The target is a DinB family protein from Bacteroidota, possibly a single domain of it.

Target sequence: MNSKIDIHTEKIIESYDVHTSLFSKIIEGIIERDLHHFIPGSNQIPWLIGSQVQLRYEAASWMGINKKQKAEALFRNNKEVQHDITYPSVTSFNEDWKRISPILRNAILELDDEDLFTYSEKEPGKRGTFYDLLSHIIQRETNCIAMITLWRGILT

Starting binder sequence: SEEVQRRATRFANEAIRRADRDGSGKVKAKSGIDELYDVVRERGGSEAELKAALNIVALILLFQ

Computed backbone of the complex, before any changes:
């Protein structure tokens, strides 16, 4: 480990790495039965997954990395679940997750306190610190993992 | 809203308490969800309160 890594960045990366691996393992464990079950109060599993992939791509975009997930048009501008379309496969989302995750990770490792805690408007209408954005993304990932785990737990 | 979150937290905690009948601290997912639906119905919870409470139950079960 580089001894110059910011301590706040190190804490974010700890959670980030756990989620990167766990999310892929959860996606790879999804079977057809899981995709056809609905719980009142929850969004579809493909939407839950694709929205987290979108958040990692959006975080990268905020850092000047101009990459988009294949299904970007279905999730941009915080779009709600769309019942009259077929979402891409969960495998397709996992490919994009695996592509963006090391790229964003390397970018995060370059951050210092000034980068993390400068209050700015990096995107129109999104004022705050980059630390707040990354913390929000980590929390959303935890919520998504919890929901998918709950779904699969019901079926067993 | 703050009221939605407060009620949702109460619903989730009540559901988990009901589902943990033997006091082991380990609740099966189906039991927790079934109890949550009963609590929300009994208390006249809104859809927004159900959505928030379901996520809280999911988090509790993930970390048990």
């Amino acid at each position: 480990m580089n001894s110059k890594i910011d301590i706040h960045t190190e804490k974010i990366i700890e959670s980030y790495d756990v989620h990167t691996s766990l999310f892929s393992k959860i996606i790879e464990g999804i079977i057809e039965r899981d995709l056809h079950h609905f719980i009142p109060g929850s969004n579809q599993i493909p939407w839950l997954i694709g929205s987290q992939v979108q958040l990692r791509y959006e975080a990268a975009s905020w850092m000047g990395i101009n990459k988009k997930q294949k299904a970007e048009a279905l999730f941009r501008n915080n779009k709600e679940v769309q019942h009259d379309i077929t979402y891409p496969s969960v495998t397709s989302f996992n490919e994009d997750w695996k592509r963006i995750s090391p790229i964003l990770r390397n970018a995060i490792l370059e951050l210092d306190d000034e980068d993390l805690f400068t209050y700015s408007e990096k995107e129109p209408g999104k004022r705050g610190t980059f630390y707040d954005l990354l913390s929000h993304i980590i929390q959303r990932e935890t919520n998504c993992i919890a929901m998918i785990t709950l779904w699969r737990g019901i079926l067993t | 809203s703050e009221e939605v979150q407060r009620r949702a937290t109460r619903f989730a905690n009540e559901a988990i308490r009901r589902a943990d009948r033997d006091g082991s601290g380990k609740v099966k997912a189906k039991s927790g969800i079934d109890e949550l639906y009963d609590v929300v119905r009994e208390r006249g919870g809104s859809e927004a309160e159900l959505k928030a409470a379901l996520n809280i139950v999911a988090l509790i079960l993930l970390f048990q």

Every structure here is predicted, and each edit's effect comes from comparing modelled interfaces, with nothing measured.

Round 1 makes p.Ile56Thr + p.Leu62Phe, and the design ranks higher than the start. Both edits are in binder helix 3. Position 56 has no consistent target contact before or after, while Phe62 takes over the leucine's place against target Ile145, Ala146 and Thr149. The larger ring may cover this helical surface better, though the two effects cannot be separated. Both edits carry forward, and this design becomes the parent.

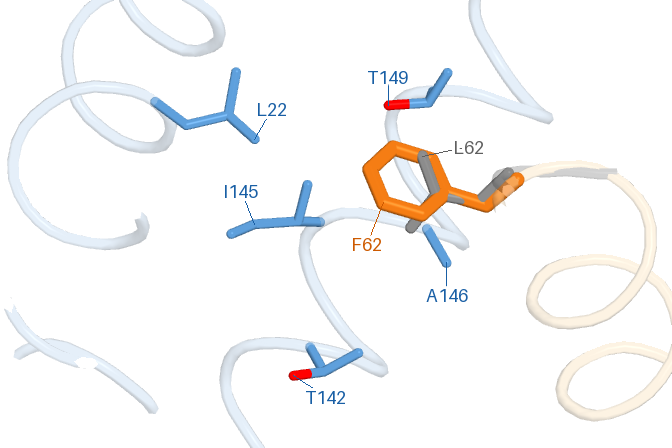
The p.Leu62Phe edit beside target Leu22, Thr142, Ile145, Ala146 and Thr149, with the old side chain gray, the new one orange and target residues blue. Here and below, any dashes link polar atoms that lie close in one sampled model; the description keeps to bonds found in a majority of the models.

Round 2 tries p.Lys51Arg, and the rank is essentially unchanged. In helix 3, binder Lys51 grazes target loop residues Gly41 and Asn43. Arginine grazes only Gly41, and binder Leu54 loses contact with target Met147. One long, positive side chain seems able to stand in for the other, and the parent stays.

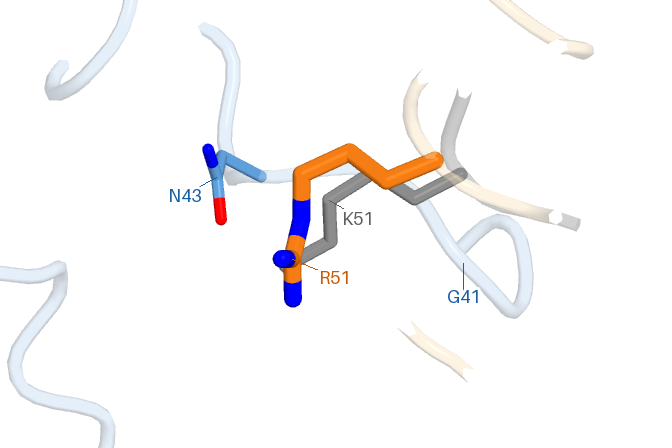
The p.Lys51Arg edit with target Gly41 and Asn43.

With p.Leu61Asp in round 3, computed binding goes down sharply. Binder Leu61, in helix 3, only brushes target Leu150, yet the variant cannot be placed reliably on the target. So light a contact hardly explains this; a charge beside a hydrophobic surface, or aspartate's poor fit in helices, may be responsible.

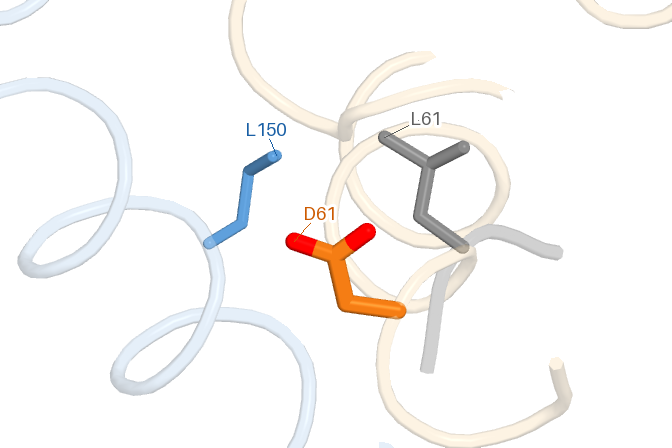
The p.Leu61Asp edit overlaid on the parent's pose, with target Leu150.

Round 4 brings p.Ala58Asp, which ranks far lower. The methyl group of binder Ala58, in helix 3, nestles against target Ala146, Met147 and Leu150. With aspartate, no dependable complex is predicted. It probably crowds the site and buries a charge among side chains that cannot compensate for it.

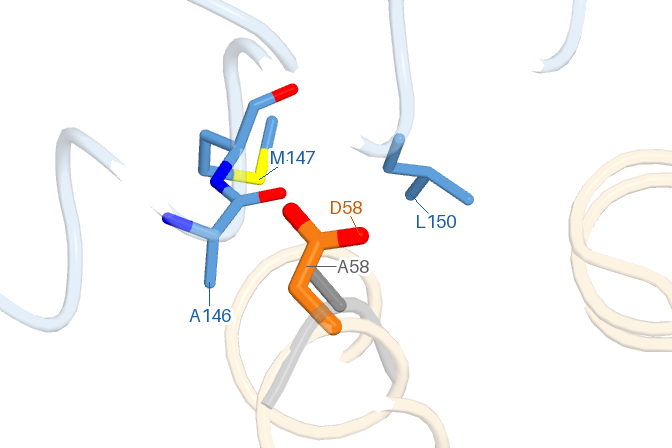
The p.Ala58Asp edit overlaid on the parent's pose, with target Ala146, Met147 and Leu150.

In round 5, p.Phe62Ser sends computed binding steeply down. The binder gives up the ring that lies on target Ile145, Ala146 and Thr149, and its placement becomes uncertain. A small, polar serine presumably leaves bare a patch that both leucine and phenylalanine can cover.

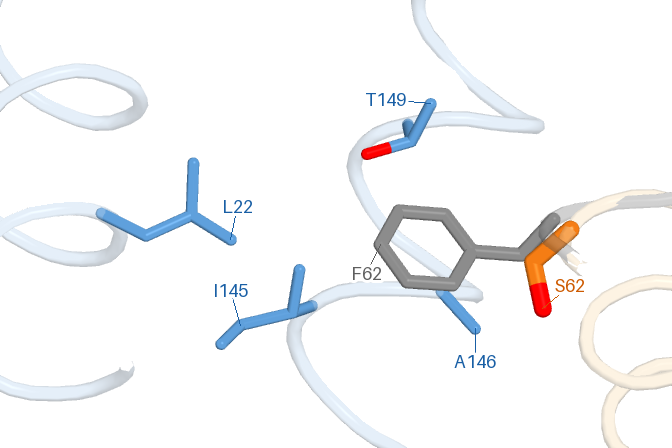
The p.Phe62Ser edit with target Leu22, Ile145, Ala146 and Thr149.

Round 6 makes p.Ser31Asp, and the design ranks about level with the parent. Neither residue at this position in binder helix 2 keeps up any contact with the target, which is probably why the added charge is tolerated. The edit is not kept.

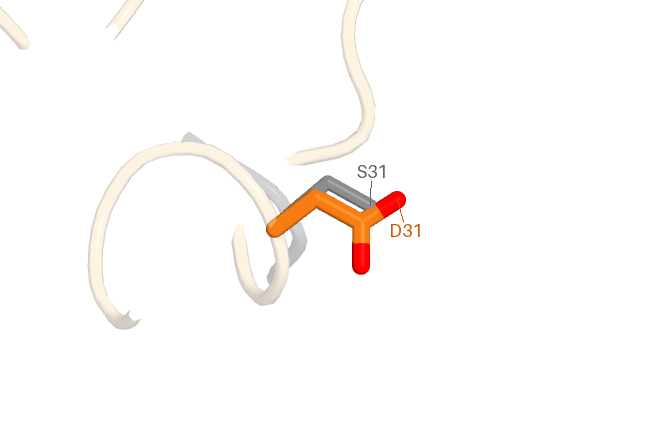
The p.Ser31Asp edit, with no target residue close enough to draw.

Round 7 pairs p.Leu54Glu + p.Phe63Asn, and the rank falls a long way. In helix 3, binder Leu54 bridges the target loop at Ile39, Gly41 and Ser42 and the target helix at Met147; glutamate merely skims Met147 and Leu150. Binder Phe63 rests on target Thr142, whereas asparagine finds no lasting partner. Further off, binder Ile33 loses target Leu150, and binder Tyr37 loses both its packing on target Pro40 and its hydrogen bond to that residue's backbone. Removing hydrophobic side chains appears to loosen the wider interface, though neither edit can be singled out.

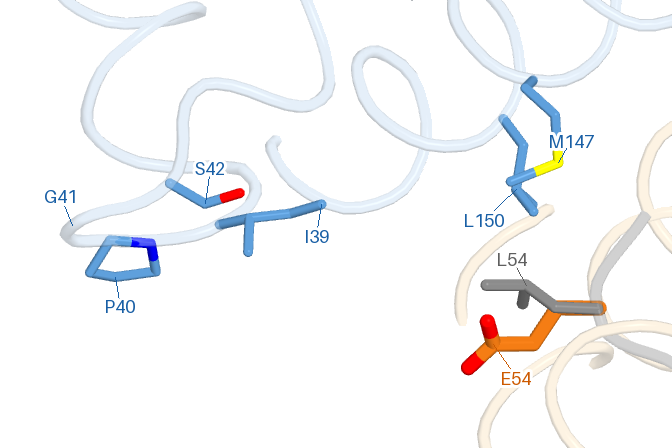
The p.Leu54Glu edit with target Ile39, Pro40, Gly41, Ser42, Met147 and Leu150.

For p.Ala58Leu, in round 8, computed binding goes down a great deal. The binder alanine's close fit against target Ala146, Met147 and Leu150 gives way to an unresolved pose. Leucine is nonpolar and suits helices, so this result, taken with the aspartate, points to a lack of room.

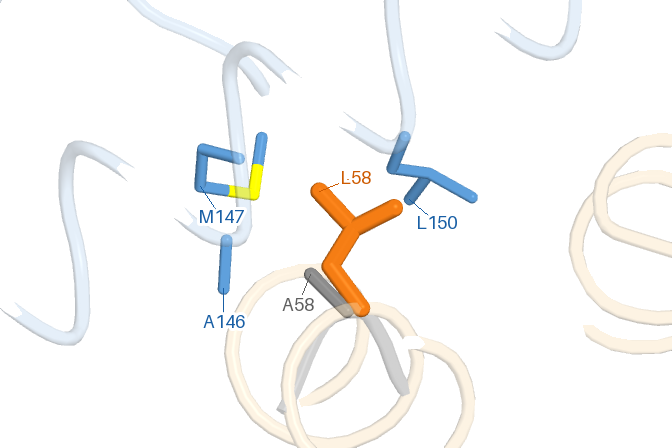
The p.Ala58Leu edit overlaid on the parent's pose, with target Ala146, Met147 and Leu150.

Round 9 tests p.Lys51Met, which ranks far below the parent. Binder Lys51 has only glancing contact with target Gly41 and Asn43, but with methionine the prediction settles on no clear arrangement. Methionine keeps much of the length and drops the charge. Since arginine is tolerated, positive charge may matter here, although the contacts do not show why.

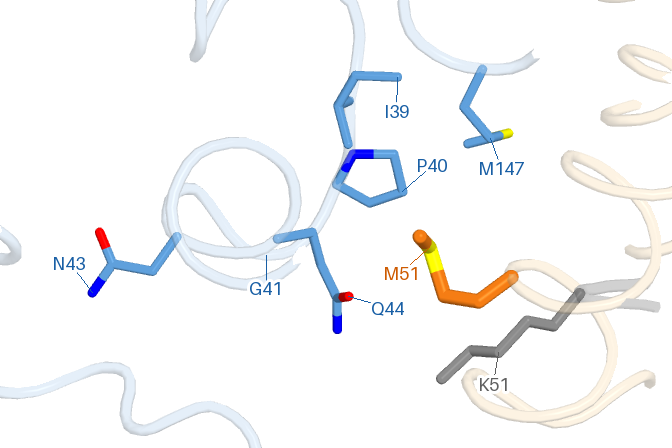
The p.Lys51Met edit with target Ile39, Pro40, Gly41, Asn43, Gln44 and Met147.

Round 10 combines p.Leu50Met + p.Leu59Ala, and computed binding drops heavily. In binder helix 3, Leu50 sits against target Gly41, and Leu59 against target Thr142 and Ala146. The variant has no trustworthy pose. Alanine removes most of a hydrophobic side chain and methionine adds flexibility, so either or both could be the cause.

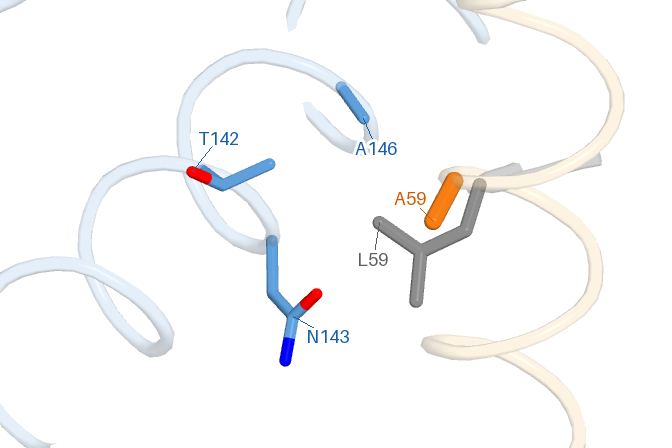
The p.Leu59Ala edit with target Thr142, Asn143 and Ala146.

In round 11, p.Lys51Gln + p.Gln64Arg ranks much lower. Binder Lys51 lightly meets target Gly41 and Asn43, while Gln64, at the binder's tail, has no regular partner. After the edits, the binder's position is in doubt. Losing the charge at 51 would fit the methionine result, but Arg64 may also contribute.

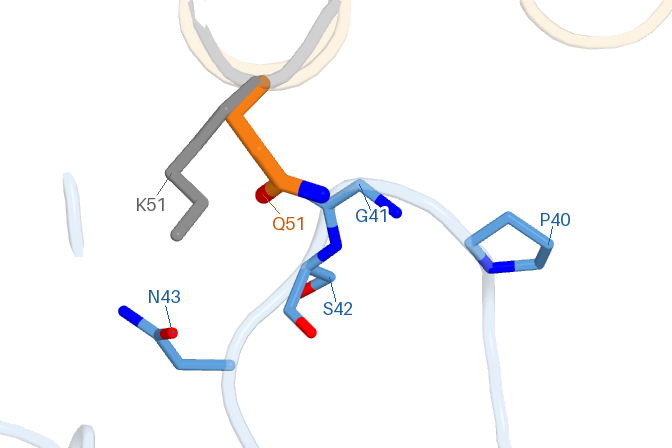
The p.Lys51Gln edit overlaid on the parent's pose, with target Pro40, Gly41, Ser42 and Asn43.

Round 12 introduces p.Ala29Ile, and computed binding goes down. Binder Ala29, in helix 2, lies against target Gly153. Isoleucine keeps that contact and also reaches target Leu150, to no benefit. Glycine lets a neighbouring helix come very close, and a branched side chain may hinder that approach.

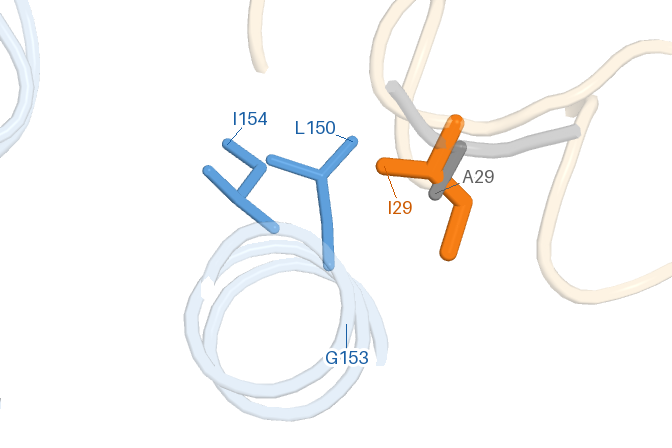
The p.Ala29Ile edit with target Leu150, Gly153 and Ile154.

With p.Lys30Glu in round 13, the design ranks far lower. Binder Lys30, in helix 2, makes just a faint contact with target Ile154, yet reversing its charge leaves no convincing complex. The contact does not account for this, and longer-range electrostatics or an effect on the binder's own fold are only possibilities.

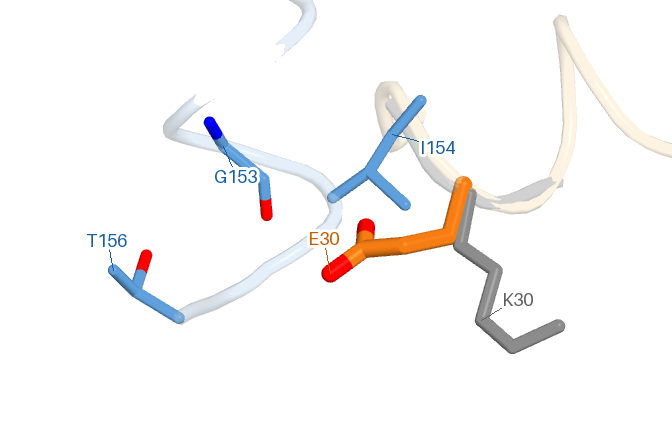
The p.Lys30Glu edit overlaid on the parent's pose, with target Gly153, Ile154 and Thr156.

Round 14 makes p.Ala58Asn, and computed binding falls sharply. Where the binder's alanine tucks against target Ala146, Met147 and Leu150, asparagine yields no reliable fit. Charged, nonpolar and neutral polar replacements now give the same result, and all are larger than alanine, so size is the likeliest shared cause.

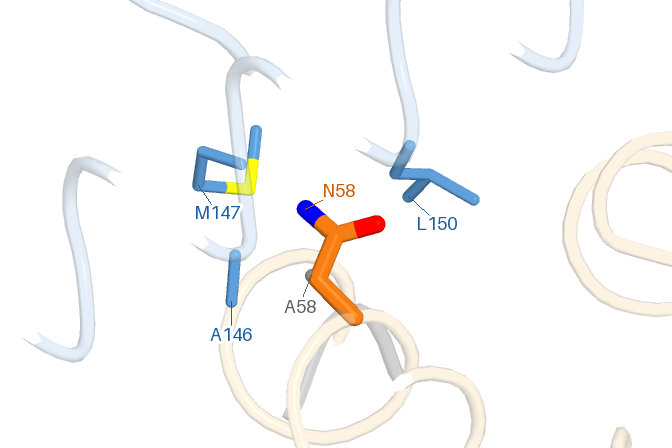
The p.Ala58Asn edit overlaid on the parent's pose, with target Ala146, Met147 and Leu150.

In round 15, p.Phe62Tyr leaves computed binding about where it was. The binder's tyrosine lies on target Ile145, Ala146 and Thr149, just as phenylalanine does. The ring seems to supply the packing, with the hydroxyl making little difference. The parent keeps Phe62.

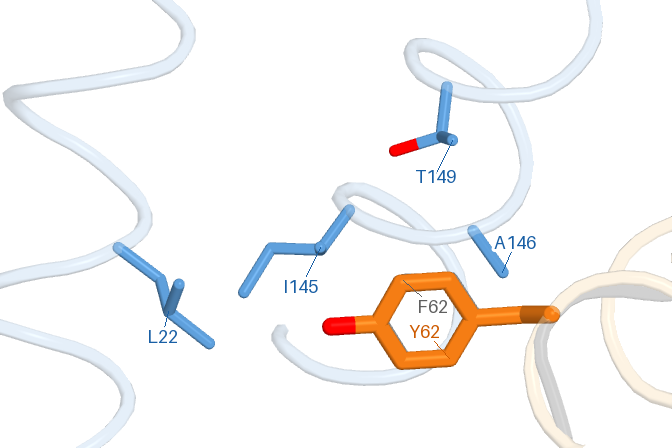
The p.Phe62Tyr edit with target Leu22, Ile145, Ala146 and Thr149.

Round 16 tries p.Ile33Val, and the design ranks far higher. In binder helix 2, both isoleucine and valine press against target Leu150 and Ile154, so the unchanged partners do not explain the gain. Valine is one carbon shorter and may let the helices settle together with less crowding. The edit carries forward into a new parent.

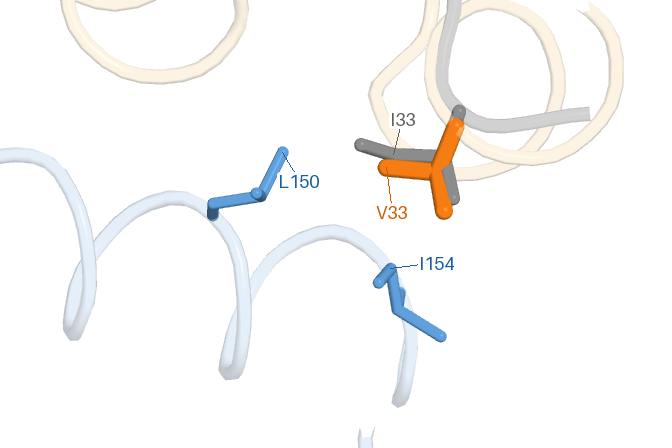
The p.Ile33Val edit with target Leu150 and Ile154.

Round 17 brings p.Leu59Thr, which ranks lower than this parent. Binder Leu59 leans on target Thr142 and Ala146, while threonine only grazes target Asn143 and Ala146. Nearby, binder Asn55 shifts its packing from target Asn143 to Met147. The shorter, more polar side chain probably covers too little of the target helix, in keeping with the earlier pair that includes Ala59.

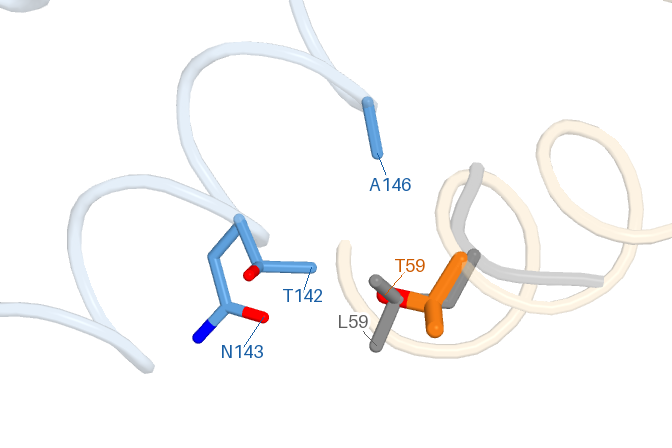
The p.Leu59Thr edit with target Thr142, Asn143 and Ala146.

With p.Leu61Trp + p.Phe62Met in round 18, computed binding goes down. Binder Trp61 lies against target Thr149 and Leu150, where leucine only brushes Leu150. Binder Met62 holds target Ile145 and Ala146 but gives up Thr149. Binder Asn55 gains a hydrogen bond to the backbone of target Asn143 and contact with Met147, while binder Leu54 loses target Leu150. The new contacts apparently do not make up for the disturbed packing, and the share of each edit is unknown.

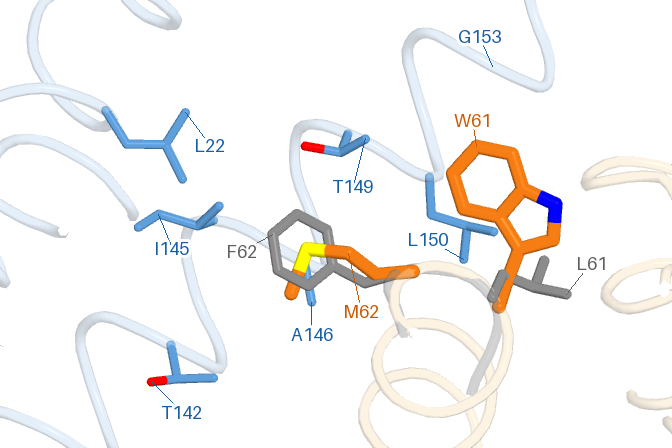
The p.Leu61Trp + p.Phe62Met edits with target Leu22, Thr142, Ile145, Ala146, Thr149, Leu150 and Gly153.

Round 19 joins p.Ala29Ser + p.Ala58Asn, and the variant ranks far lower. In the parent, binder Ala29 meets target Gly153 and Ile154, and binder Ala58 meets target Ala146, Met147 and Leu150. The variant cannot be positioned with confidence. Asn58 alone has that effect in round 14, so little can be inferred about Ser29.

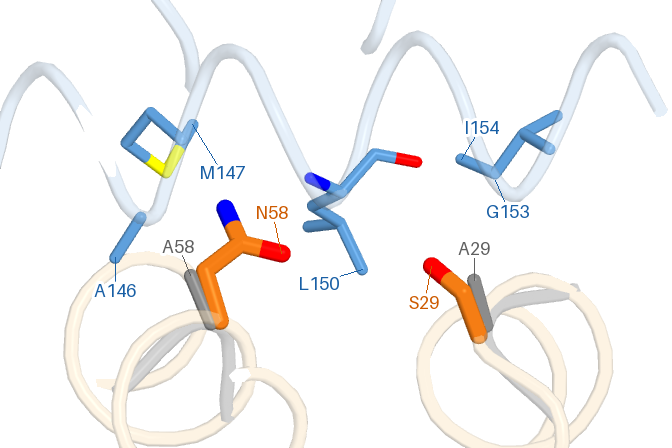
The p.Ala29Ser + p.Ala58Asn edits overlaid on the parent's pose, with target Ala146, Met147, Leu150, Gly153 and Ile154.

The best design overall comes from round 16 and carries p.Ile33Val + p.Ile56Thr + p.Leu62Phe. It ranks far higher than the start, with a confidently predicted interface.

Final binder sequence: SEEVQRRATRFANEAIRRADRDGSGKVKAKSGVDELYDVVRERGGSEAELKAALNTVALILFFQ

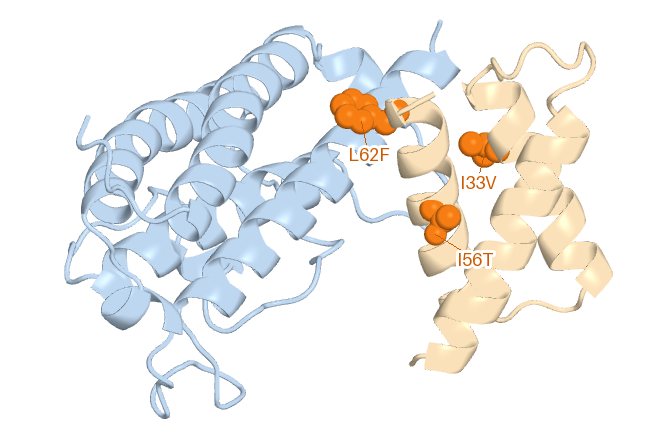
The whole final complex, with the target pale blue, the binder pale orange and the side chains that differ from the start as orange spheres.

The predictions favor a closely fitted, mostly hydrophobic face against the target helix from Thr142 to Ile154. On the binder, that means small side chains where the helices come close: alanine at 58, alanine rather than isoleucine at 29, and valine rather than isoleucine at 33. Larger nonpolar residues suit the flanks, with leucine at 59 and phenylalanine or tyrosine at 62. Binder Leu54 links this target helix to the loop around Gly41, Leu50 meets that loop, and Phe63 covers target Thr142, though these are tested only in paired edits. Binder Tyr37 and Asn55, never edited, supply hydrogen bonds to the target's Pro40 backbone and Asn143.

The predictions also favor keeping lysine or arginine at binder position 51 and lysine at 30, despite their light contacts. They disfavor anything larger than alanine at 58, small polar residues at 59 or 62, and acidic residues at 30, 61 and possibly 54. On this target, a close fit appears to matter more than reaching additional residues.